The target is an anti-sigma factor antagonist from an unclassified Micromonospora.

Target sequence: MPLIRVGGELAYLTAAPLRAEVDRVLADAPRAIMLDFADLHFIDSSGLGVIVHAWREGQEVDTTLRLRAVPRFLATILDITGVAALLDRPLPTTRTVGPGSQQSAATA

Starting antibody Fv, with heavy (HC) and light (LC) chains each numbered sequentially: VH: QVQLVQSGAEVKKPGSSVKVSCKASGYTFTSYLIHWVRQAPGQGLEWMGVIAPGYGASDYNQRFKGRVTITADESTSTAYMELSSLRSEDTAVYYCARSTRYYHYFDYWGQGTLVTVSS VL: DIVMTQTPLSLSVTPGQPASISCRSSRSSVEILSFLLPHWYLQKPGQSPQLLIYKISNRFIGVPDRFSGSGSGTDFTLKISRVEAEDVGVYYCSQFDGETLTFGQGTKLEIK

A model of the two together, with the target as the first chain:
Amino acid sequence: MPLIRVGGELAYLTAAPLRAEVDRVLADAPRAIMLDFADLHFIDSSGLGVIVHAWREGQEVDTTLRLRAVPRFLATILDITGVAALLDRPLPTTRTVGPGSQQSAATA
Amino acid sequence: QVQLVQSGAEVKKPGSSVKVSCKASGYTFTSYLIHWVRQAPGQGLEWMGVIAPGYGASDYNQRFKGRVTITADESTSTAYMELSSLRSEDTAVYYCARSTRYYHYFDYWGQGTLVTVSS
Amino acid sequence: DIVMTQTPLSLSVTPGQPASISCRSSRSSVEILSFLLPHWYLQKPGQSPQLLIYKISNRFIGVPDRFSGSGSGTDFTLKISRVEAEDVGVYYCSQFDGETLTFGQGTKLEIK
Repeated sequence: MPLIRVGGELAYLTAAPLRAEVDRVLADAPRAIMLDFADLHFIDSSGLGVIVHAWREGQEVDTTLRLRAVPRFLATILDITGVAALLDRPLPTTRTVGPGSQQSAATA
Repeated sequence: QVQLVQSGAEVKKPGSSVKVSCKASGYTFTSYLIHWVRQAPGQGLEWMGVIAPGYGASDYNQRFKGRVTITADESTSTAYMELSSLRSEDTAVYYCARSTRYYHYFDYWGQGTLVTVSS
Repeated sequence: DIVMTQTPLSLSVTPGQPASISCRSSRSSVEILSFLLPHWYLQKPGQSPQLLIYKISNRFIGVPDRFSGSGSGTDFTLKISRVEAEDVGVYYCSQFDGETLTFGQGTKLEIK
């Protein structure tokens, strides 16, 4: 499962590079892609737009978008903007976590 | 009270540049975005771009790419829009407007700045 | 980029009568994505635009309750239940598509 680390700021200057990286990774139509927000400190509407883009383009190729290490501030923003509810909808309800797997709860 | 006060009208020649200012007061300048919107005579509204003053990050409508620069000065709570290589088609009223970081509705607008481009 | 198409482009209304302005987006929106919902503005003659309705249906503070917004998907409507003389001007819808913000062409409302 490809992992994309998103650190610092996800905003106007950094949104386009992330969008390009998402498009590159989705070209291989993996089963899932993971966005890691452990080091994210700032997001704006352009950044939210890239997350929605990743979800939408993933739907086109049956790739599940997953998030990891979502800071509390980001979880709140994803909830109030509706992005969190969107991402939860495509999640497999019967997916089993194997030994040694780490997976955060996707709600705020 | 939230206010956005813009610089005065300007008359410019083709090929020159104009820089319009927008001074914000009555709120925490770095907590909101400043957008620039223009309106040519008898025409509708056209979004030019946006800045996040605290981060200095800006983005532009592709239509103006390469000609517009949006900046902000935190110490004076002032945003600026500079448009270069002016043409007669750039004759318009230029507005600044405020939005929250996530929701792009403009709750407060400046009074507008008429920029006239003529020989 | 999305295109926001307003209809009608011009409208003449007898005072006290209702008015309705439509805005159609070229992209079907996902309504749960609140940061992508459209908004409405009024520009009175000689003035800056002013916010009327945000996120489809929320009246901005100080906006009279004769103004209402509704819609879903691609089709959004601004309604004025009883037009007054102070309602004259040009009405604009707007929408952010995650990258670019776009205005409709405007609807000019006049009293007749």

All structures and binding outcomes here are predictions from modeled complexes, not measurements.

Does HC Y103F bring about stronger predicted binding than that of the starting design, our first parent? No, predicted binding weakens. In CDR-H3, Tyr103 hydrogen-bonds to the backbone of target Ile80. Phenylalanine keeps the ring but lacks the hydroxyl, which may explain why the variant cannot be placed confidently on the target.

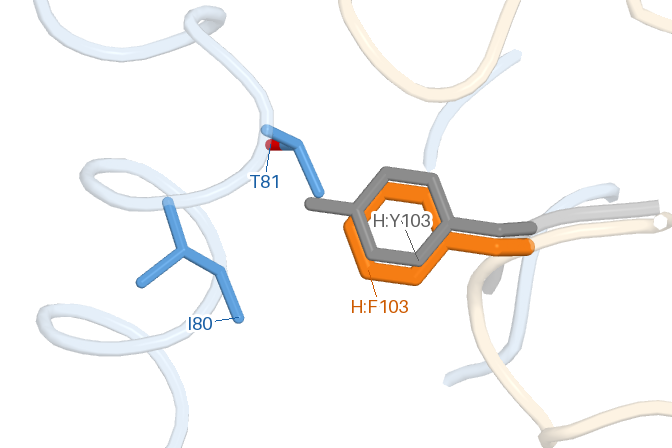
HC Y103F near target Ile80 and Thr81, with the old side chain gray, the new one orange and target residues blue. Here and below, any dashes link polar atoms that lie close in one sampled model; the text goes by what most predictions agree on, which may be fewer bonds.

How is predicted binding affected by LC I32H? Very negatively. Ile32, in CDR-L1, only grazes target Thr81, Gly82 and Ala85, yet histidine leaves the binding arrangement uncertain. Such light contacts do not explain so large a loss.

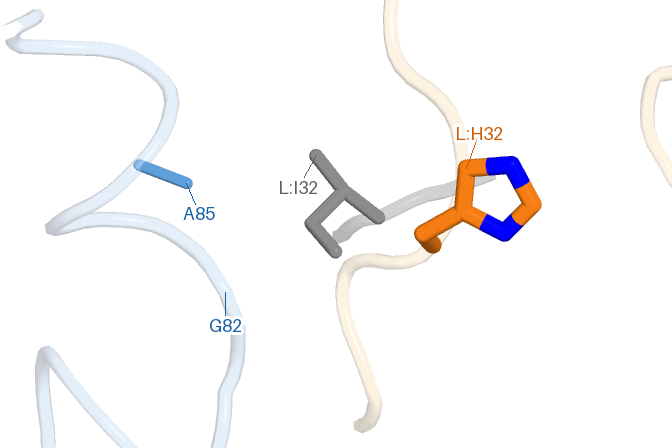
LC I32H near target Gly82 and Ala85.

What happens to predicted affinity when LC L33H is introduced? It falls sharply. Leu33 of CDR-L1 rests against a hydrophobic patch formed by target Val52, Val83 and Leu86. With histidine no reliable complex emerges, plausibly because a flat, polar ring suits this greasy surface poorly.

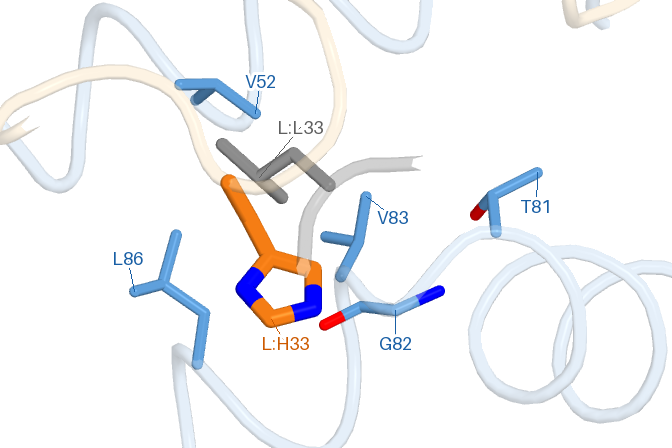
LC L33H, laid onto the parent's pose, with target Val52, Thr81, Gly82, Val83 and Leu86.

If the LC F96R variant were built, would it be expected to outbind the parent? Probably not; it would fall far short. Phe96 in CDR-L3 lies against target Ser45. Arginine replaces that rigid ring with a flexible, charged chain that may be costly to bury, and the model finds no convincing fit.

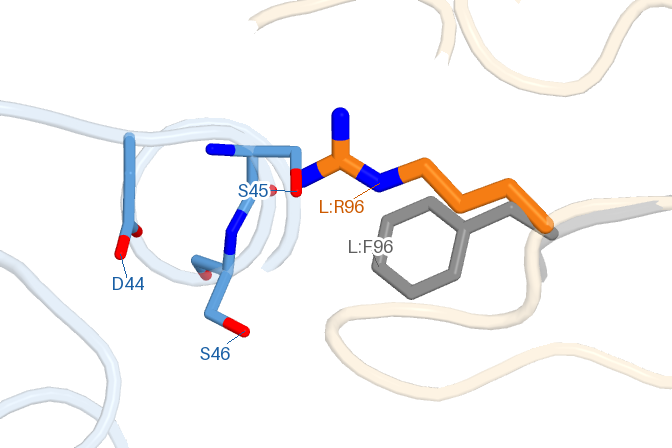
LC F96R, laid onto the parent's pose, with target Asp44, Ser45 and Ser46.

Should I prioritize LC S34A when choosing which binders to make? No, predicted binding drops steeply. Ser34 in CDR-L1 hydrogen-bonds to the backbone of target Ile80 and Thr81, and also pairs backbone to backbone with Thr81. Alanine leaves the pose in doubt, suggesting that the small hydroxyl helps anchor the loop.

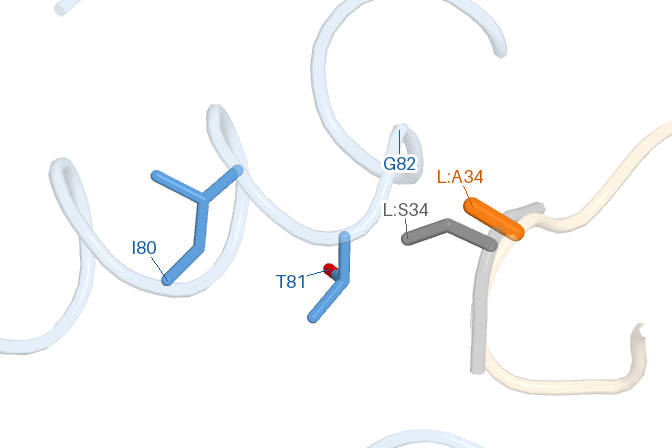
LC S34A, laid onto the parent's pose, with target Ile80, Thr81 and Gly82.

Suppose LC F96Y were present. Would the model make this a poorer binder? No, it is predicted to be about as good as before. Tyrosine preserves the ring's contact with target Ser45 and adds hydrogen bonds to Ser45 and the Ser46 backbone. These may merely repay the cost of taking a hydroxyl out of water. The parent keeps Phe96.

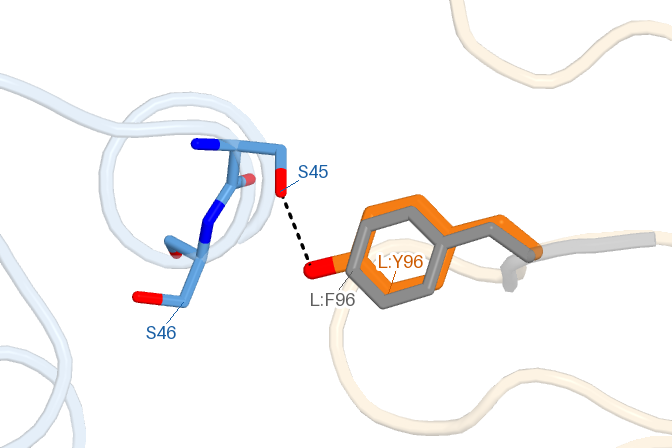
LC F96Y beside target Ser45 and Ser46.

Does LC L33M strengthen predicted binding relative to the parent? No, it weakens greatly. Methionine is hydrophobic too, but leucine's contacts with target Val52, Val83 and Leu86 give way to an unresolved pose. Alongside the histidine result, this suggests that the patch needs leucine's compact, branched shape as well as its greasiness.

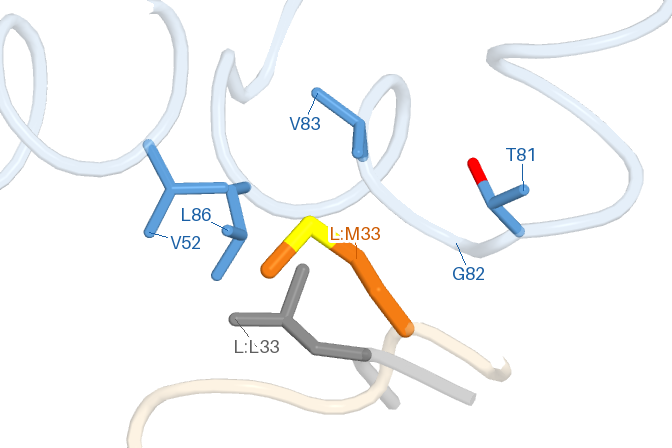
LC L33M with target Val52, Thr81, Gly82, Val83 and Leu86.

How does HC Y102R affect modeled binding? Negatively, and by a wide margin. Tyr102 of CDR-H3 nestles against target Ile43, Asp44, Leu48 and Ile77 and hydrogen-bonds to the Ile43 backbone. Arginine might seem a partner for Asp44, but it yields no dependable complex, probably because the surroundings are mostly hydrophobic.

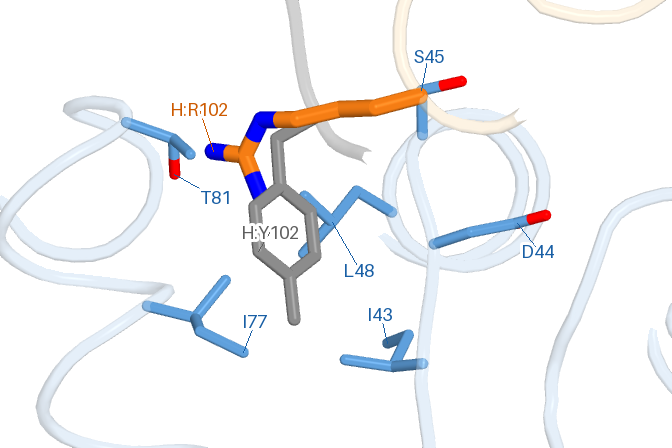
HC Y102R among target Ile43, Asp44, Ser45, Leu48, Ile77 and Thr81.

What becomes of computed affinity with LC F96L? It falls a long way. Leucine is nonpolar, like the phenylalanine that covers target Ser45, yet the variant has no well-defined placement. Since tyrosine is tolerated while arginine and leucine are not, the flat aromatic ring seems to be what matters.

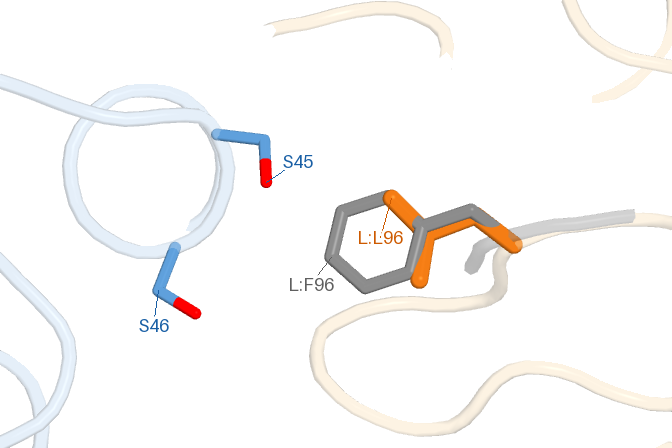
LC F96L, laid onto the parent's pose, with target Ser45 and Ser46.

Assuming HC L33Y were built, would it be expected to beat the parent at binding? Most likely yes, and by a lot. Leu33 in CDR-H1 makes no lasting contact, whereas tyrosine reaches target Tyr12, Phe42 and Asp44 and hydrogen-bonds to Asp44. Its ring appears to fill unused space while presenting a hydroxyl to the acid.

The binder also shifts in this step. HC Arg101 gains a backbone-to-backbone hydrogen bond with target Ser45, LC Phe35 comes to rest on the same serine, and HC Tyr102 loses its bond to the target's Ile43 backbone. This variant becomes the parent.

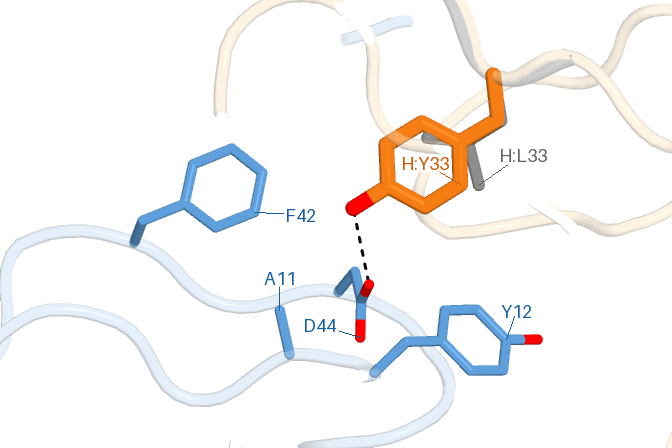
HC L33Y with target Ala11, Tyr12, Phe42 and Asp44, the old binder laid onto the new pose.

Is LC N58D a mutation to prioritize? There is no particular reason to, as predicted binding is essentially unchanged. Neither asparagine nor aspartate at this CDR-L2 position holds a contact with the target, so the new charge presumably has little to act on. Asn58 stays.

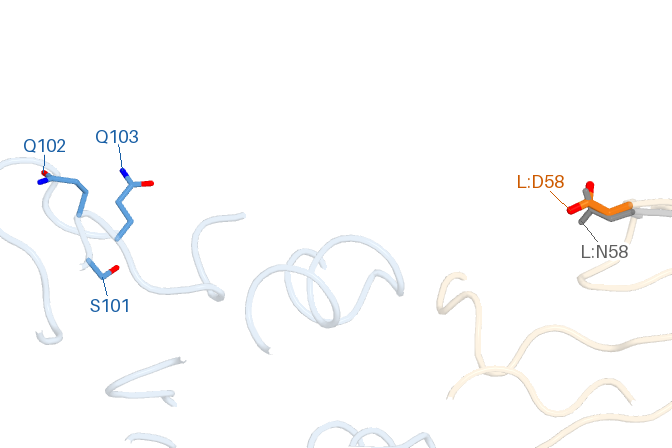
LC N58D with target Ser101, Gln102 and Gln103.

With HC Y33H, would the parent become a poorer binder in the model? Yes, a poorer one. Histidine still touches target Tyr12 and Asp44, but loses the Phe42 contact and the hydrogen bond to Asp44, probably because it is shorter. As the pose moves, LC Ile32 meets target Ala85 and LC Ser34 bonds to the Ile80 backbone, while LC Leu33 leaves target Gly82 and LC Phe35 leaves target Ser45.

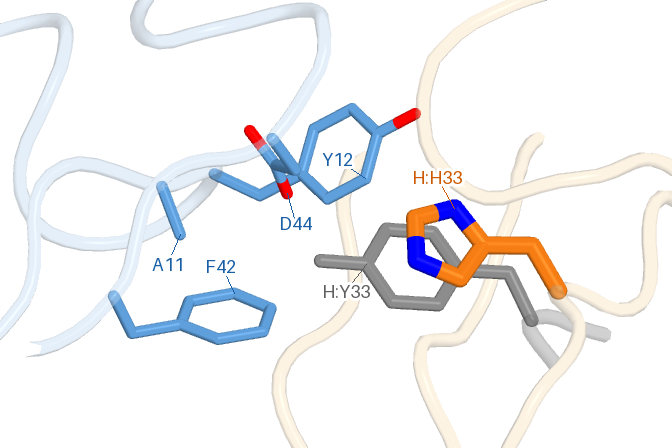
HC Y33H with target Ala11, Tyr12, Phe42 and Asp44.

Does LC G98D give stronger predicted binding than the parent? No, it weakens. Gly98 in CDR-L3 just brushes target Arg19, Ser45, Ser46 and Gly49. Aspartate forms salt bridges with target Arg19 and Arg56 and presses against Gly49, so the contacts alone do not account for the decline. Stripping water from the charges, or losing glycine's backbone freedom, may cost more than the bridges return.

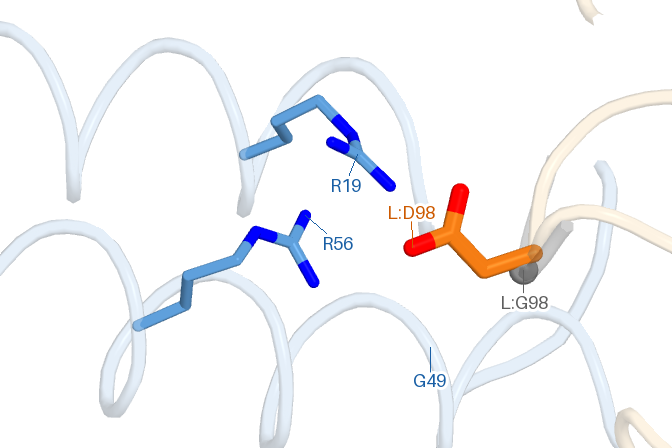
LC G98D with target Arg19, Gly49 and Arg56.

How does predicted binding respond to HC Y33S? Negatively. Serine retains a hydroxyl but keeps none of tyrosine's contacts with target Tyr12, Phe42 and Asp44. The binder resettles, adding contacts from HC Tyr102, HC Tyr103 and LC Ile32 to target Leu48, Ile80 and Ala85, respectively. Meanwhile, HC His104 loses a hydrogen bond to target Tyr12, and LC Glu99 parts from target Arg19. Taken together, leucine, histidine and serine suggest that this position needs both tyrosine's reach and its polar tip.

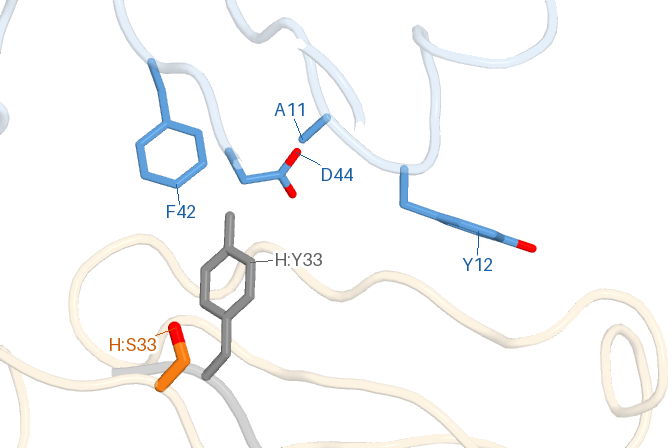
HC Y33S with target Ala11, Tyr12, Phe42 and Asp44.

What happens to modeled affinity when HC Y55L is introduced? It rises. In the current parent, Tyr55 of CDR-H2 leans only on target Glu9. Leucine keeps that contact and also meets Phe42, which Tyr55 touches in the starting design. The smaller, branched side chain may fit the shifted interface better. The mutation joins HC L33Y in the new parent.

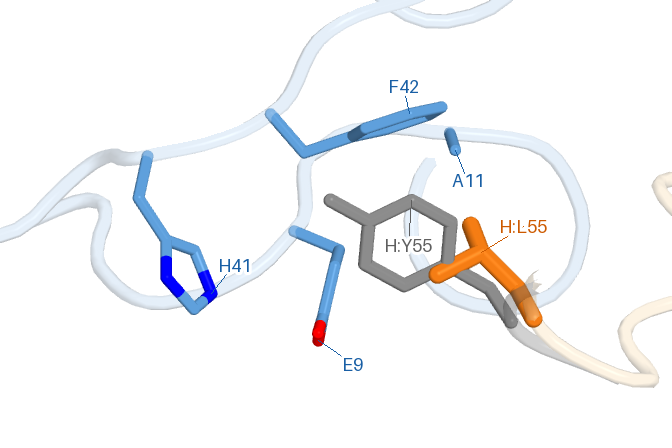
HC Y55L with target Glu9, Ala11, His41 and Phe42.

Would an LC F96K variant be expected to bind better than this parent? Probably not; it would fall well short. Lysine removes the ring lying on target Ser45, and the model cannot settle on a complex. This echoes arginine and leucine, reinforcing the inference that the position needs an aromatic side chain.

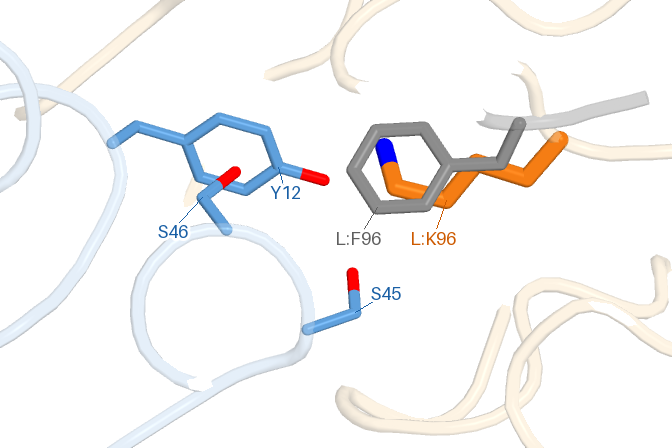
LC F96K with target Tyr12, Ser45 and Ser46.

Should LC L33W take priority among the binders to make? No, predicted binding falls heavily. Tryptophan keeps leucine's contacts with target Val52, Val83 and Leu86, gives up Gly82 and extends to Trp55 and Arg56, while LC Ile32 picks up target Leu86. The broader contact does not explain the loss. As with histidine and methionine, a poorer match in shape is the likely reason.

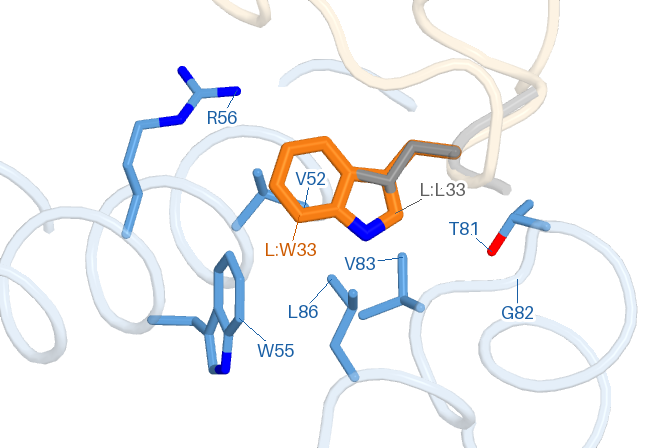
LC L33W with target Val52, Trp55, Arg56, Thr81, Gly82, Val83 and Leu86.

The best design overall carries HC L33Y and HC Y55L. It has a confidently modeled interface and is predicted to bind far better than the starting design.

Final sequence: VH: QVQLVQSGAEVKKPGSSVKVSCKASGYTFTSYYIHWVRQAPGQGLEWMGVIAPGLGASDYNQRFKGRVTITADESTSTAYMELSSLRSEDTAVYYCARSTRYYHYFDYWGQGTLVTVSS VL: DIVMTQTPLSLSVTPGQPASISCRSSRSSVEILSFLLPHWYLQKPGQSPQLLIYKISNRFIGVPDRFSGSGSGTDFTLKISRVEAEDVGVYYCSQFDGETLTFGQGTKLEIK

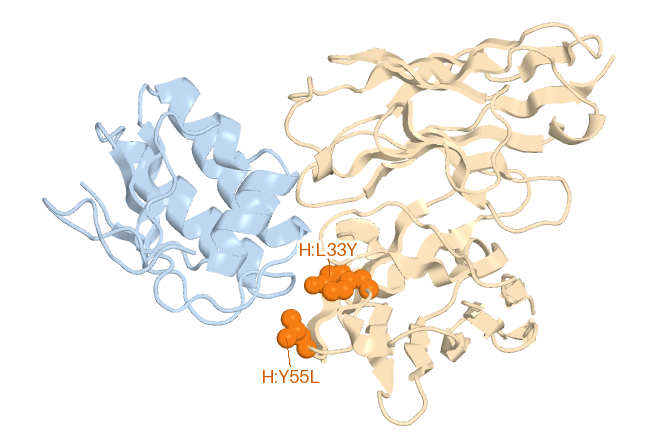
The final complex, with the target pale blue, the binder pale orange and side chains that differ from the start as orange spheres.

For this target, the predictions favor close-fitting rings and branched hydrophobic side chains, backed by well-placed hydrogen bonds. On the heavy chain, they favor tyrosine at 33 against target Tyr12 and Asp44, leucine at 55 against Glu9 and Phe42, and tyrosine at 102 against Ile43, Asp44 and Ile77. HC Tyr103 is preferred to phenylalanine, although its bond to target Ile80 does not persist in the final model. HC Arg101 and His104 also hydrogen-bond to target Ser45, but no step tests them.

On the light chain, the predictions favor leucine at 33 on the target's Val52, Val83 and Leu86 patch, serine at 34 beside the Thr81 backbone, and phenylalanine or tyrosine at 96 over Ser45. They argue against positive charges at HC 102 or LC 96, shorter side chains at HC 33, reshaping LC Leu33, and replacing lightly contacting LC Ile32 with histidine or LC Gly98 with aspartate. Extra contacts, even salt bridges, do not guarantee better predicted binding.